User: The target is an ArsR family transcriptional regulator from Halobacteria.

Target sequence: MSTSETVTSDTSPESGWEPVRELPPSAKLVAKVLEYNGSLTQSQLAEETLLPPRTVRYALSRLEEVGVVESRFSFADARKRIYSLTIE

Starting binder: DEEEEENEEDKAEARFIIRLLKDPDSDPVFVLFLLAQFLKRMMKRNLSPEIKEVIRKAKRALVKIADSDSPKENKKLVEKLIKLLEKLEKLLSQ

Predicted starting complex, target first:
């Protein structure tokens, strides 16, 4: 019949968010906003968080450093970077 | 009246956020997220100068909490936020 293949259970109860726990509240807030909104530019993140642009840039840098956030250039405007979570 | 309904909704949301700020089991980041969304909506309303000043002070407190890792400083800022949101409720009732 079928060969018995070891089934790997893909269970990730808290796995993706662990690196965020040690980050400042500003970074956690930015990550939370991305979780609720999907992907956003820096200016949109500043609008959604009410944080200063410099604080948002720093938060994104910390989140990218730990691998929780990634960015890409916007299809509509290549000068804009769009940020999104790498985790679910 | 649309303005009256907006005020009632905004007062109810302020009360909810105050409840969460006082609740030690609340996730502080989620409360900051809710507060930021609430203040963003309030900043778009055409409100009295006195209410706008309260909103501005609440935004400043939010930013300071987000920049601080000091539990002692954050406790003071949360207490200030609660008082500001209570004042906002009062002003929206006038």
């Amino acid at each position: 019949m079928s060969t018995s293949e070891t089934v790997t259970s893909d269970t990730s109860p808290e796995s993706g968010w662990e690196p965020v726990r040690e980050l400042p509240p500003s970074a956690k807030l930015v990550a939370k906003v991305l979780e609720y909104n999907g992907s956003l530019t820096q200016s949109q993140l500043a609008e959604e968080t009410l944080l200063p642009p410099r604080t948002v840039r720093y938060a994104l840098s910390r989140l990218e450093e730990v691998g929780v956030v990634e960015s890409r250039f916007s299809f509509a405007d290549a000068r804009k970077r769009i940020y999104s979570l790498t985790i679910e | 009246d649309e303005e009256e309904e907006e005020n009632e909704e905004d007062k109810a949301e302020a009360r909810f956020i105050i409840r969460l700020l006082k609740d030690p089991d609340s996730d502080p980041v989620f409360v900051l997220f809710l507060l930021a969304q609430f203040l963003k909506r309030m900043m778009k309303r055409n409100l009295s100068p006195e209410i706008k000043e309260v909103i501005r002070k609440a935004k400043r407190a939010l930013v300071k909490i987000a920049d601080s890792d000091s539990p002692k400083e954050n406790k003071k800022l949360v207490e200030k936020l609660i008082k500001l949101l209570e004042k906002l409720e009062k002003l929206l009732s006038q």

Expert: Every structure and outcome here reflects a prediction model's view of the interface, not a lab measurement.

User: Before I order F33Y with D67P, are these binder swaps predicted to hurt binding?

Expert: Yes, predicted binding suffers badly. The binder's F33 lies against target K32, V33 and Y36, while its D67 grazes target T55. With both swaps, the model cannot place the binder reliably. The added hydroxyl may fit poorly, or proline may disturb helix 3.

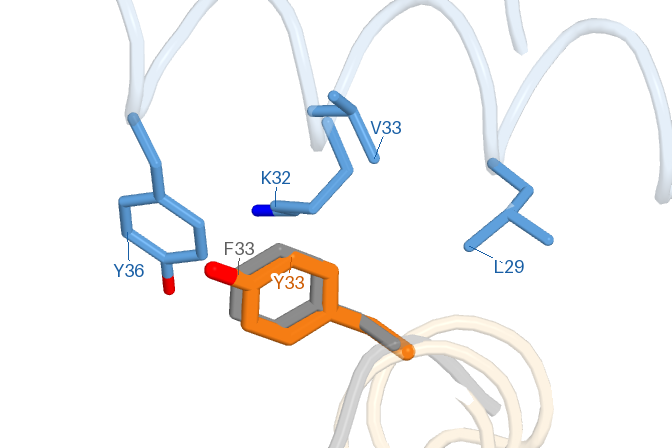
F33Y near target L29, K32, V33 and Y36, with the old side chain gray, the new one orange and target residues blue. Only one of the repeated predictions is pictured each time, with dashes for its possible hydrogen bonds; a bond that most other predictions lack is treated as absent in the text.

User: Is the V29L variant expected to bind less well than the starting design?

Expert: Yes, much weaker binding is predicted. V29, on binder helix 2, rests against target K28, and leucine leaves no dependable docking. Both are hydrophobic, so shape may matter: leucine branches farther from the backbone.

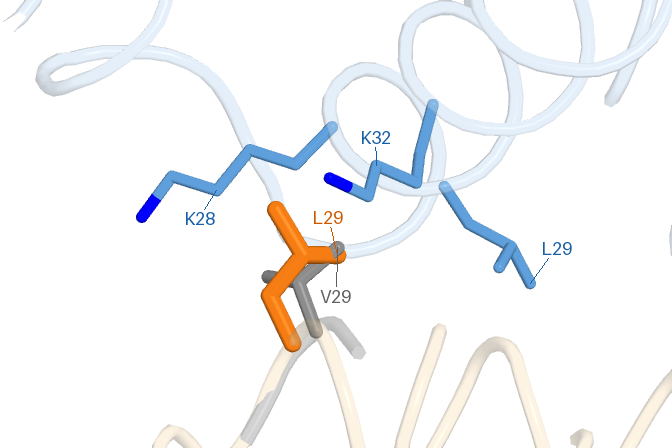
V29L beside target K28, L29 and K32.

User: Would you expect A36T with L39A to help engagement?

Expert: No, I expect them to hinder it severely. On binder helix 2, A36 nestles against target T49 and L50, and L39 also meets that leucine. The variant has no clear binding position. Threonine may crowd a tight spot while alanine removes hydrophobic surface, but their effects cannot be separated.

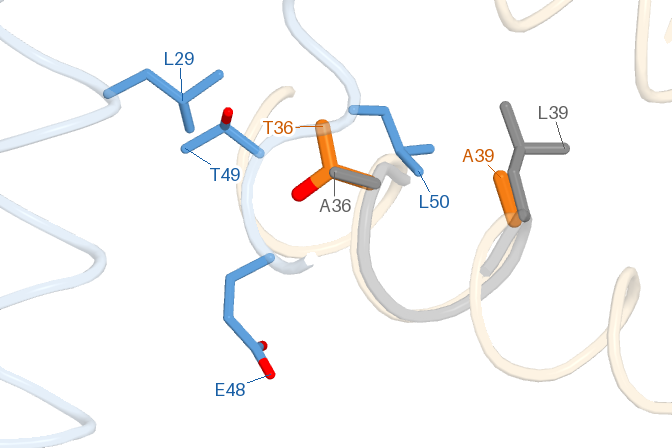
A36T and L39A with target L29, E48, T49 and L50.

User: Indicate whether F30E raises, lowers or preserves predicted binding.

Expert: It raises predicted binding. F30, on binder helix 2, only brushes target Y36, whereas glutamate forms a salt bridge with target K32. Pairing with that positive charge seems more useful than a loosely engaged ring. The F30E variant becomes the working design.

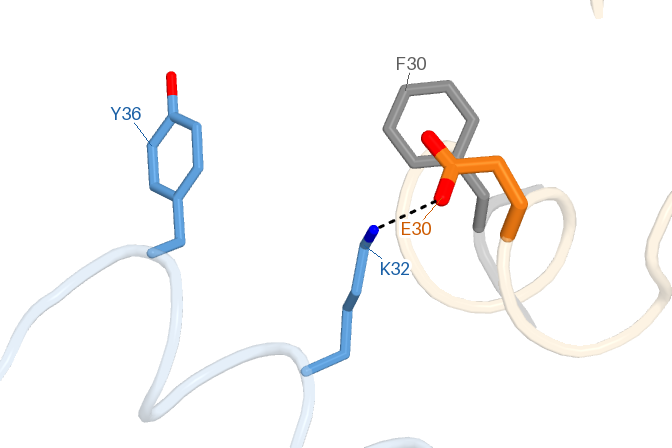
F30E next to target K32 and Y36.

User: Summarise the consequence of adding L62Q.

Expert: Greatly reduced binding is predicted. L62, on binder helix 3, lightly touches target T49 and L51. Glutamine gains a hydrogen bond to the backbone of T49, but the binder's A66 stops packing against target S26. That loss may outweigh the new bond.

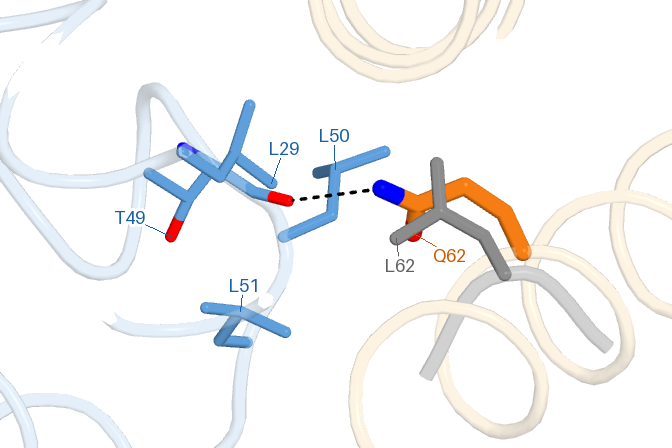
L62Q among target L29, T49, L50 and L51.

User: Are V29Q and K40T expected to make a better or a worse binder?

Expert: A far worse one, by prediction. Binder V29 contacts target K28, and binder K40 leans on target E48 and forms a salt bridge with it. After the swaps, the docking is uncertain. Glutamine makes a hydrophobic contact polar and threonine removes the positive charge, so either could be responsible.

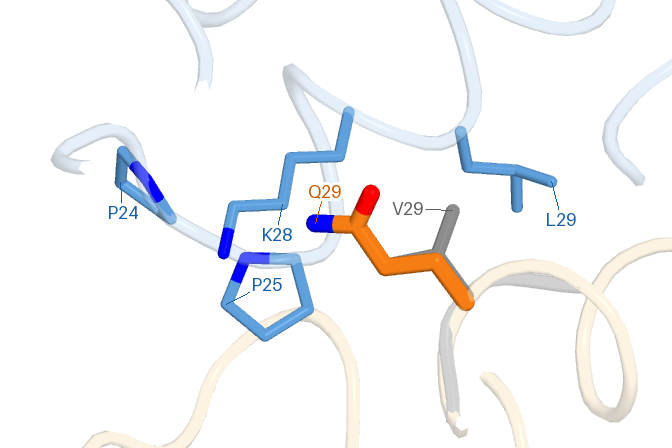
V29Q, overlaid on the earlier design's pose, near target P24, P25, K28 and L29.

User: Before K40R with A66W goes on the order sheet, does it hurt predicted binding?

Expert: Yes, modelled binding drops sharply. Binder K40 pairs with target E48, while A66 on helix 3 sits against target S26, their backbones hydrogen bonded. No convincing complex emerges for the variant. Arginine keeps the charge, so tryptophan crowding that close approach is a plausible cause, though this step does not isolate it.

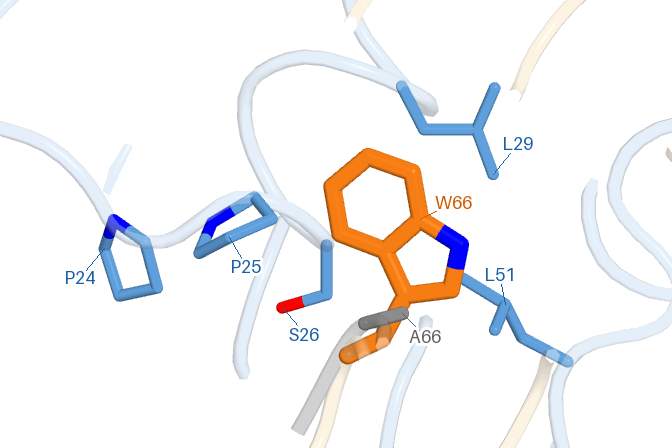
A66W, overlaid on the earlier design's pose, near target P24, P25, S26, L29 and L51.

User: Is the Q37R variant expected to bind less well than the working design?

Expert: No, better binding is predicted. Q37, on binder helix 2, hydrogen bonds to the backbone of target E48, whereas arginine has no consistent partner at this step. The contacts do not explain the gain. Q37R joins F30E in the working design.

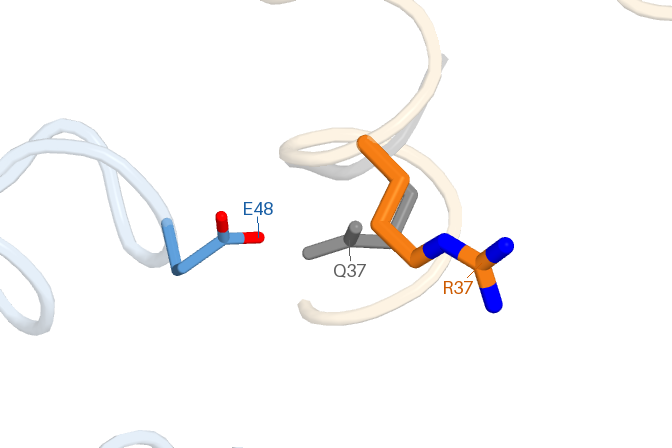
Q37R alongside target E48.

User: Would you expect E30W with D67P to help?

Expert: No, they are predicted to hinder binding greatly. Binder E30 pairs with target K32, and binder D67 skims target S26 and T55. The variant finds no reliable placement. Tryptophan cannot keep the salt bridge, and proline may strain the helix, but neither swap is tested alone.

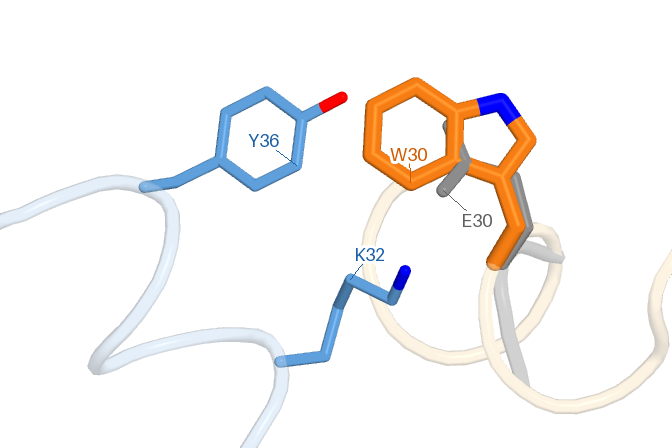
E30W near target K32 and Y36.

User: Does F33I with K40H raise, lower or preserve modelled binding?

Expert: It lowers predicted binding steeply. Binder F33 covers target K32, V33 and Y36, and binder K40 bridges to target E48. Afterwards, the model cannot settle on an arrangement. Isoleucine lacks the broad ring, and histidine is shorter than lysine and mostly neutral, so both contacts may suffer.

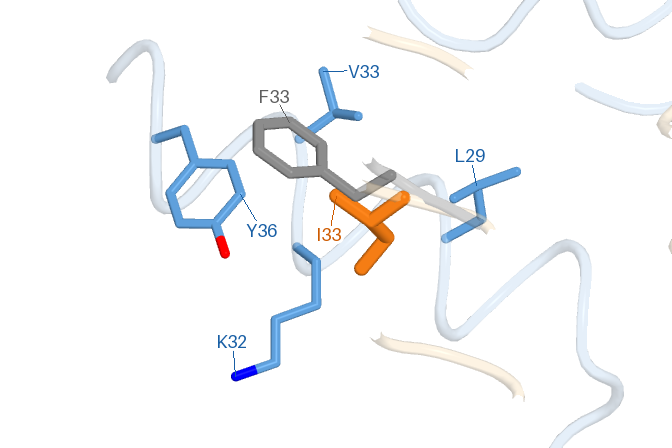
F33I with target L29, K32, V33 and Y36.

User: Summarise what D27E does to binding.

Expert: Predicted binding is essentially unaltered. This binder position lies in a loop, where neither aspartate nor the longer glutamate keeps a lasting contact with the target. The working design retains D27.

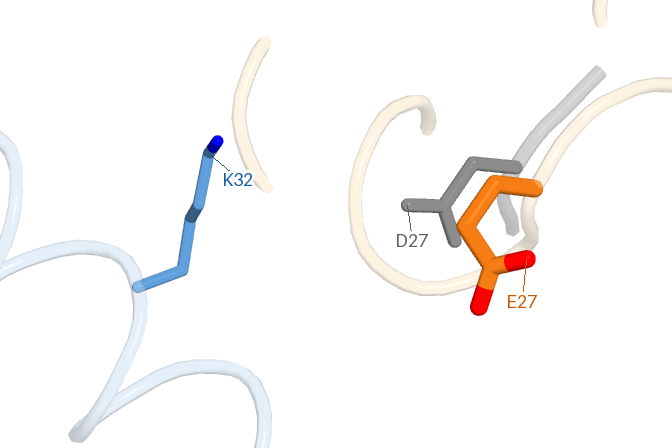
D27E shown with target K32.

User: Assess whether E30R with F33W is expected to give a better or a worse binder.

Expert: A much worse one is predicted. The binder loses its salt bridge to target K32, and R30 finds no stable partner. Its W33 still meets target K32 and Y36 but trades V33 for L29. Placing a positive charge near the target's lysine probably costs something, and the larger ring may too.

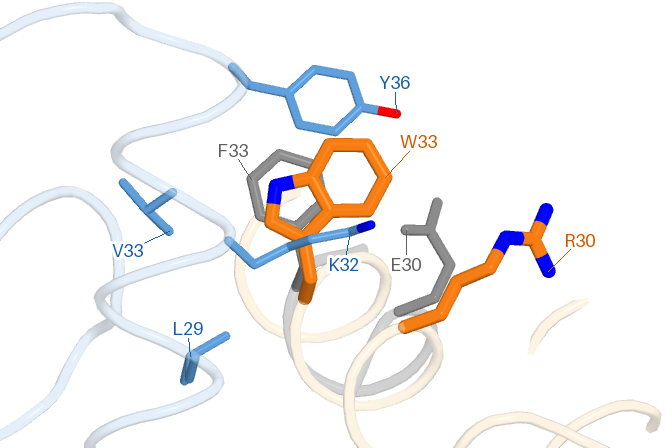
F33W and E30R beside target L29, K32, V33 and Y36.

User: Before I order K59Y, is it predicted to hurt binding?

Expert: Yes, computed binding suffers heavily. K59, on binder helix 3, lies against target L50, and with tyrosine the binder's placement becomes unclear. Lysine's flexible hydrocarbon stem may fit where a rigid ring cannot.

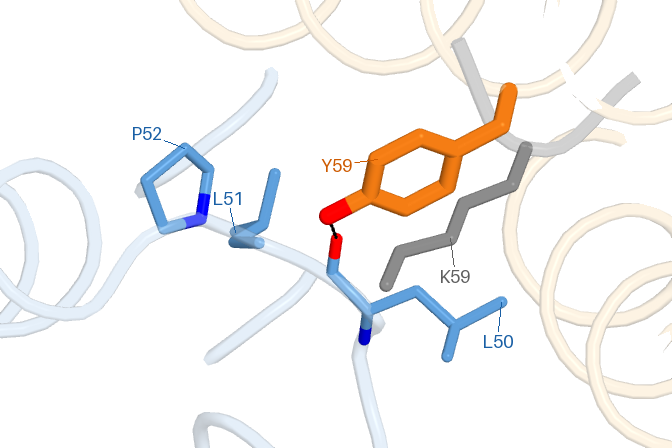
K59Y near target L50, L51 and P52.

User: Is the variant with A36K and V63Y expected to bind less well than the working design?

Expert: Yes, far weaker binding is predicted. Binder A36 tucks against target T49 and L50, and V63 on helix 3 meets target L51 and P52. The variant yields no trustworthy complex. Both swaps add considerable bulk, suggesting crowding at one or both sites.

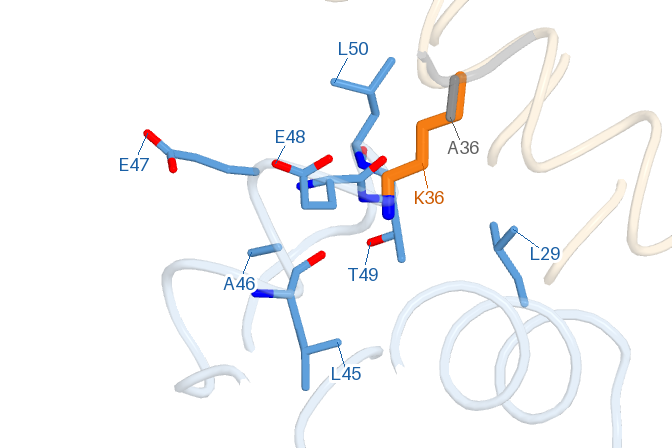
A36K, overlaid on the earlier design's pose, with target L29 and L45 through L50.

User: Would you expect V29I with L62H to help engagement?

Expert: Yes, they are predicted to help. Binder I29 keeps valine's contact with target K28 and also reaches P25. Binder H62 replaces glancing contacts at target T49 and L51 with a hydrogen bond to the T49 backbone, and binder L32 now meets target L29.

Isoleucine, unlike leucine, extends valine while keeping its branch next to the backbone, which may suit this site. Q62 makes a similar hydrogen bond yet fares badly, so that bond alone is an unlikely explanation. Neither swap can take sole credit, and both enter the working design.

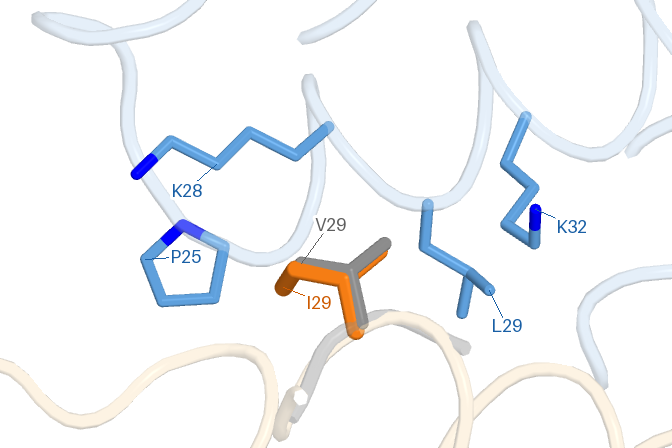
V29I among target P25, K28, L29 and K32.

User: Indicate whether M43L with V63I raises, lowers or preserves computed binding.

Expert: It roughly preserves predicted binding. Binder position 43, on helix 2, still touches target L50, and position 63 still touches target P52. Target L50 gains contact with binder H62 and loses it with binder A36, perhaps an even trade. Neither swap is kept.

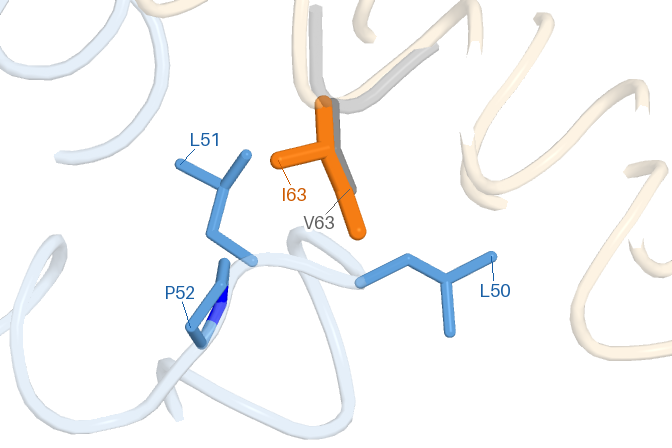
V63I next to target L50, L51 and P52.

User: Which design is best overall?

Expert: The one carrying V29I, F30E, Q37R and L62H, which is predicted to bind far better than the start. Its interface is modelled with confidence, and here binder R37 lies against target Y36 and hydrogen bonds to it.

Final sequence: DEEEEENEEDKAEARFIIRLLKDPDSDPIEVLFLLARFLKRMMKRNLSPEIKEVIRKAKRAHVKIADSDSPKENKKLVEKLIKLLEKLEKLLSQ

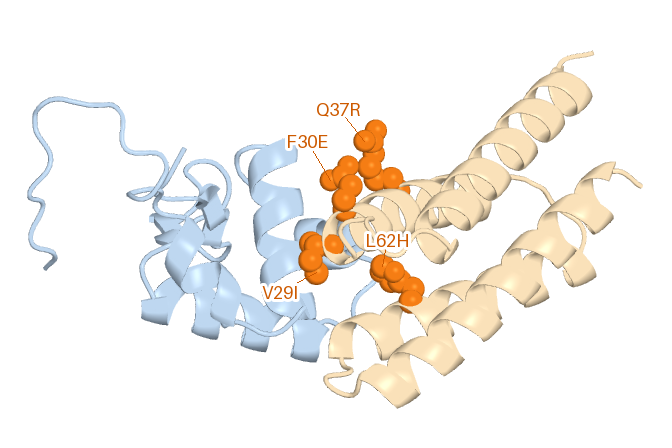
The final complex, with the target pale blue, the binder pale orange and side chains that differ from the start as orange spheres.

User: What does this target want from a binder?

Expert: The predictions favor close hydrophobic packing supported by complementary charges. On binder helix 2, that means isoleucine at 29 for target P25 and K28, leucine at 32 for target L29, and phenylalanine at 33 across target K32, V33 and Y36. The binder's small A36 and hydrophobic L39 and M43 gather around target L50. Glutamate at 30 and lysine at 40 pair with target K32 and E48 respectively, and arginine is preferred to glutamine at 37.

On binder helix 3, they favor lysine over tyrosine at 59, valine or isoleucine at 63 against target P52, and alanine at 66 for the backbone approach to target S26. Histidine at 62, bonding to target T49, is supported only alongside I29.

The predictions argue most directly against V29L, L62Q and K59Y. Paired swaps also suggest avoiding the loss of either salt bridge, replacement of F33, trimming of L39, proline at 67, and bulky side chains at 36, 63 or 66, though the individual causes there remain uncertain.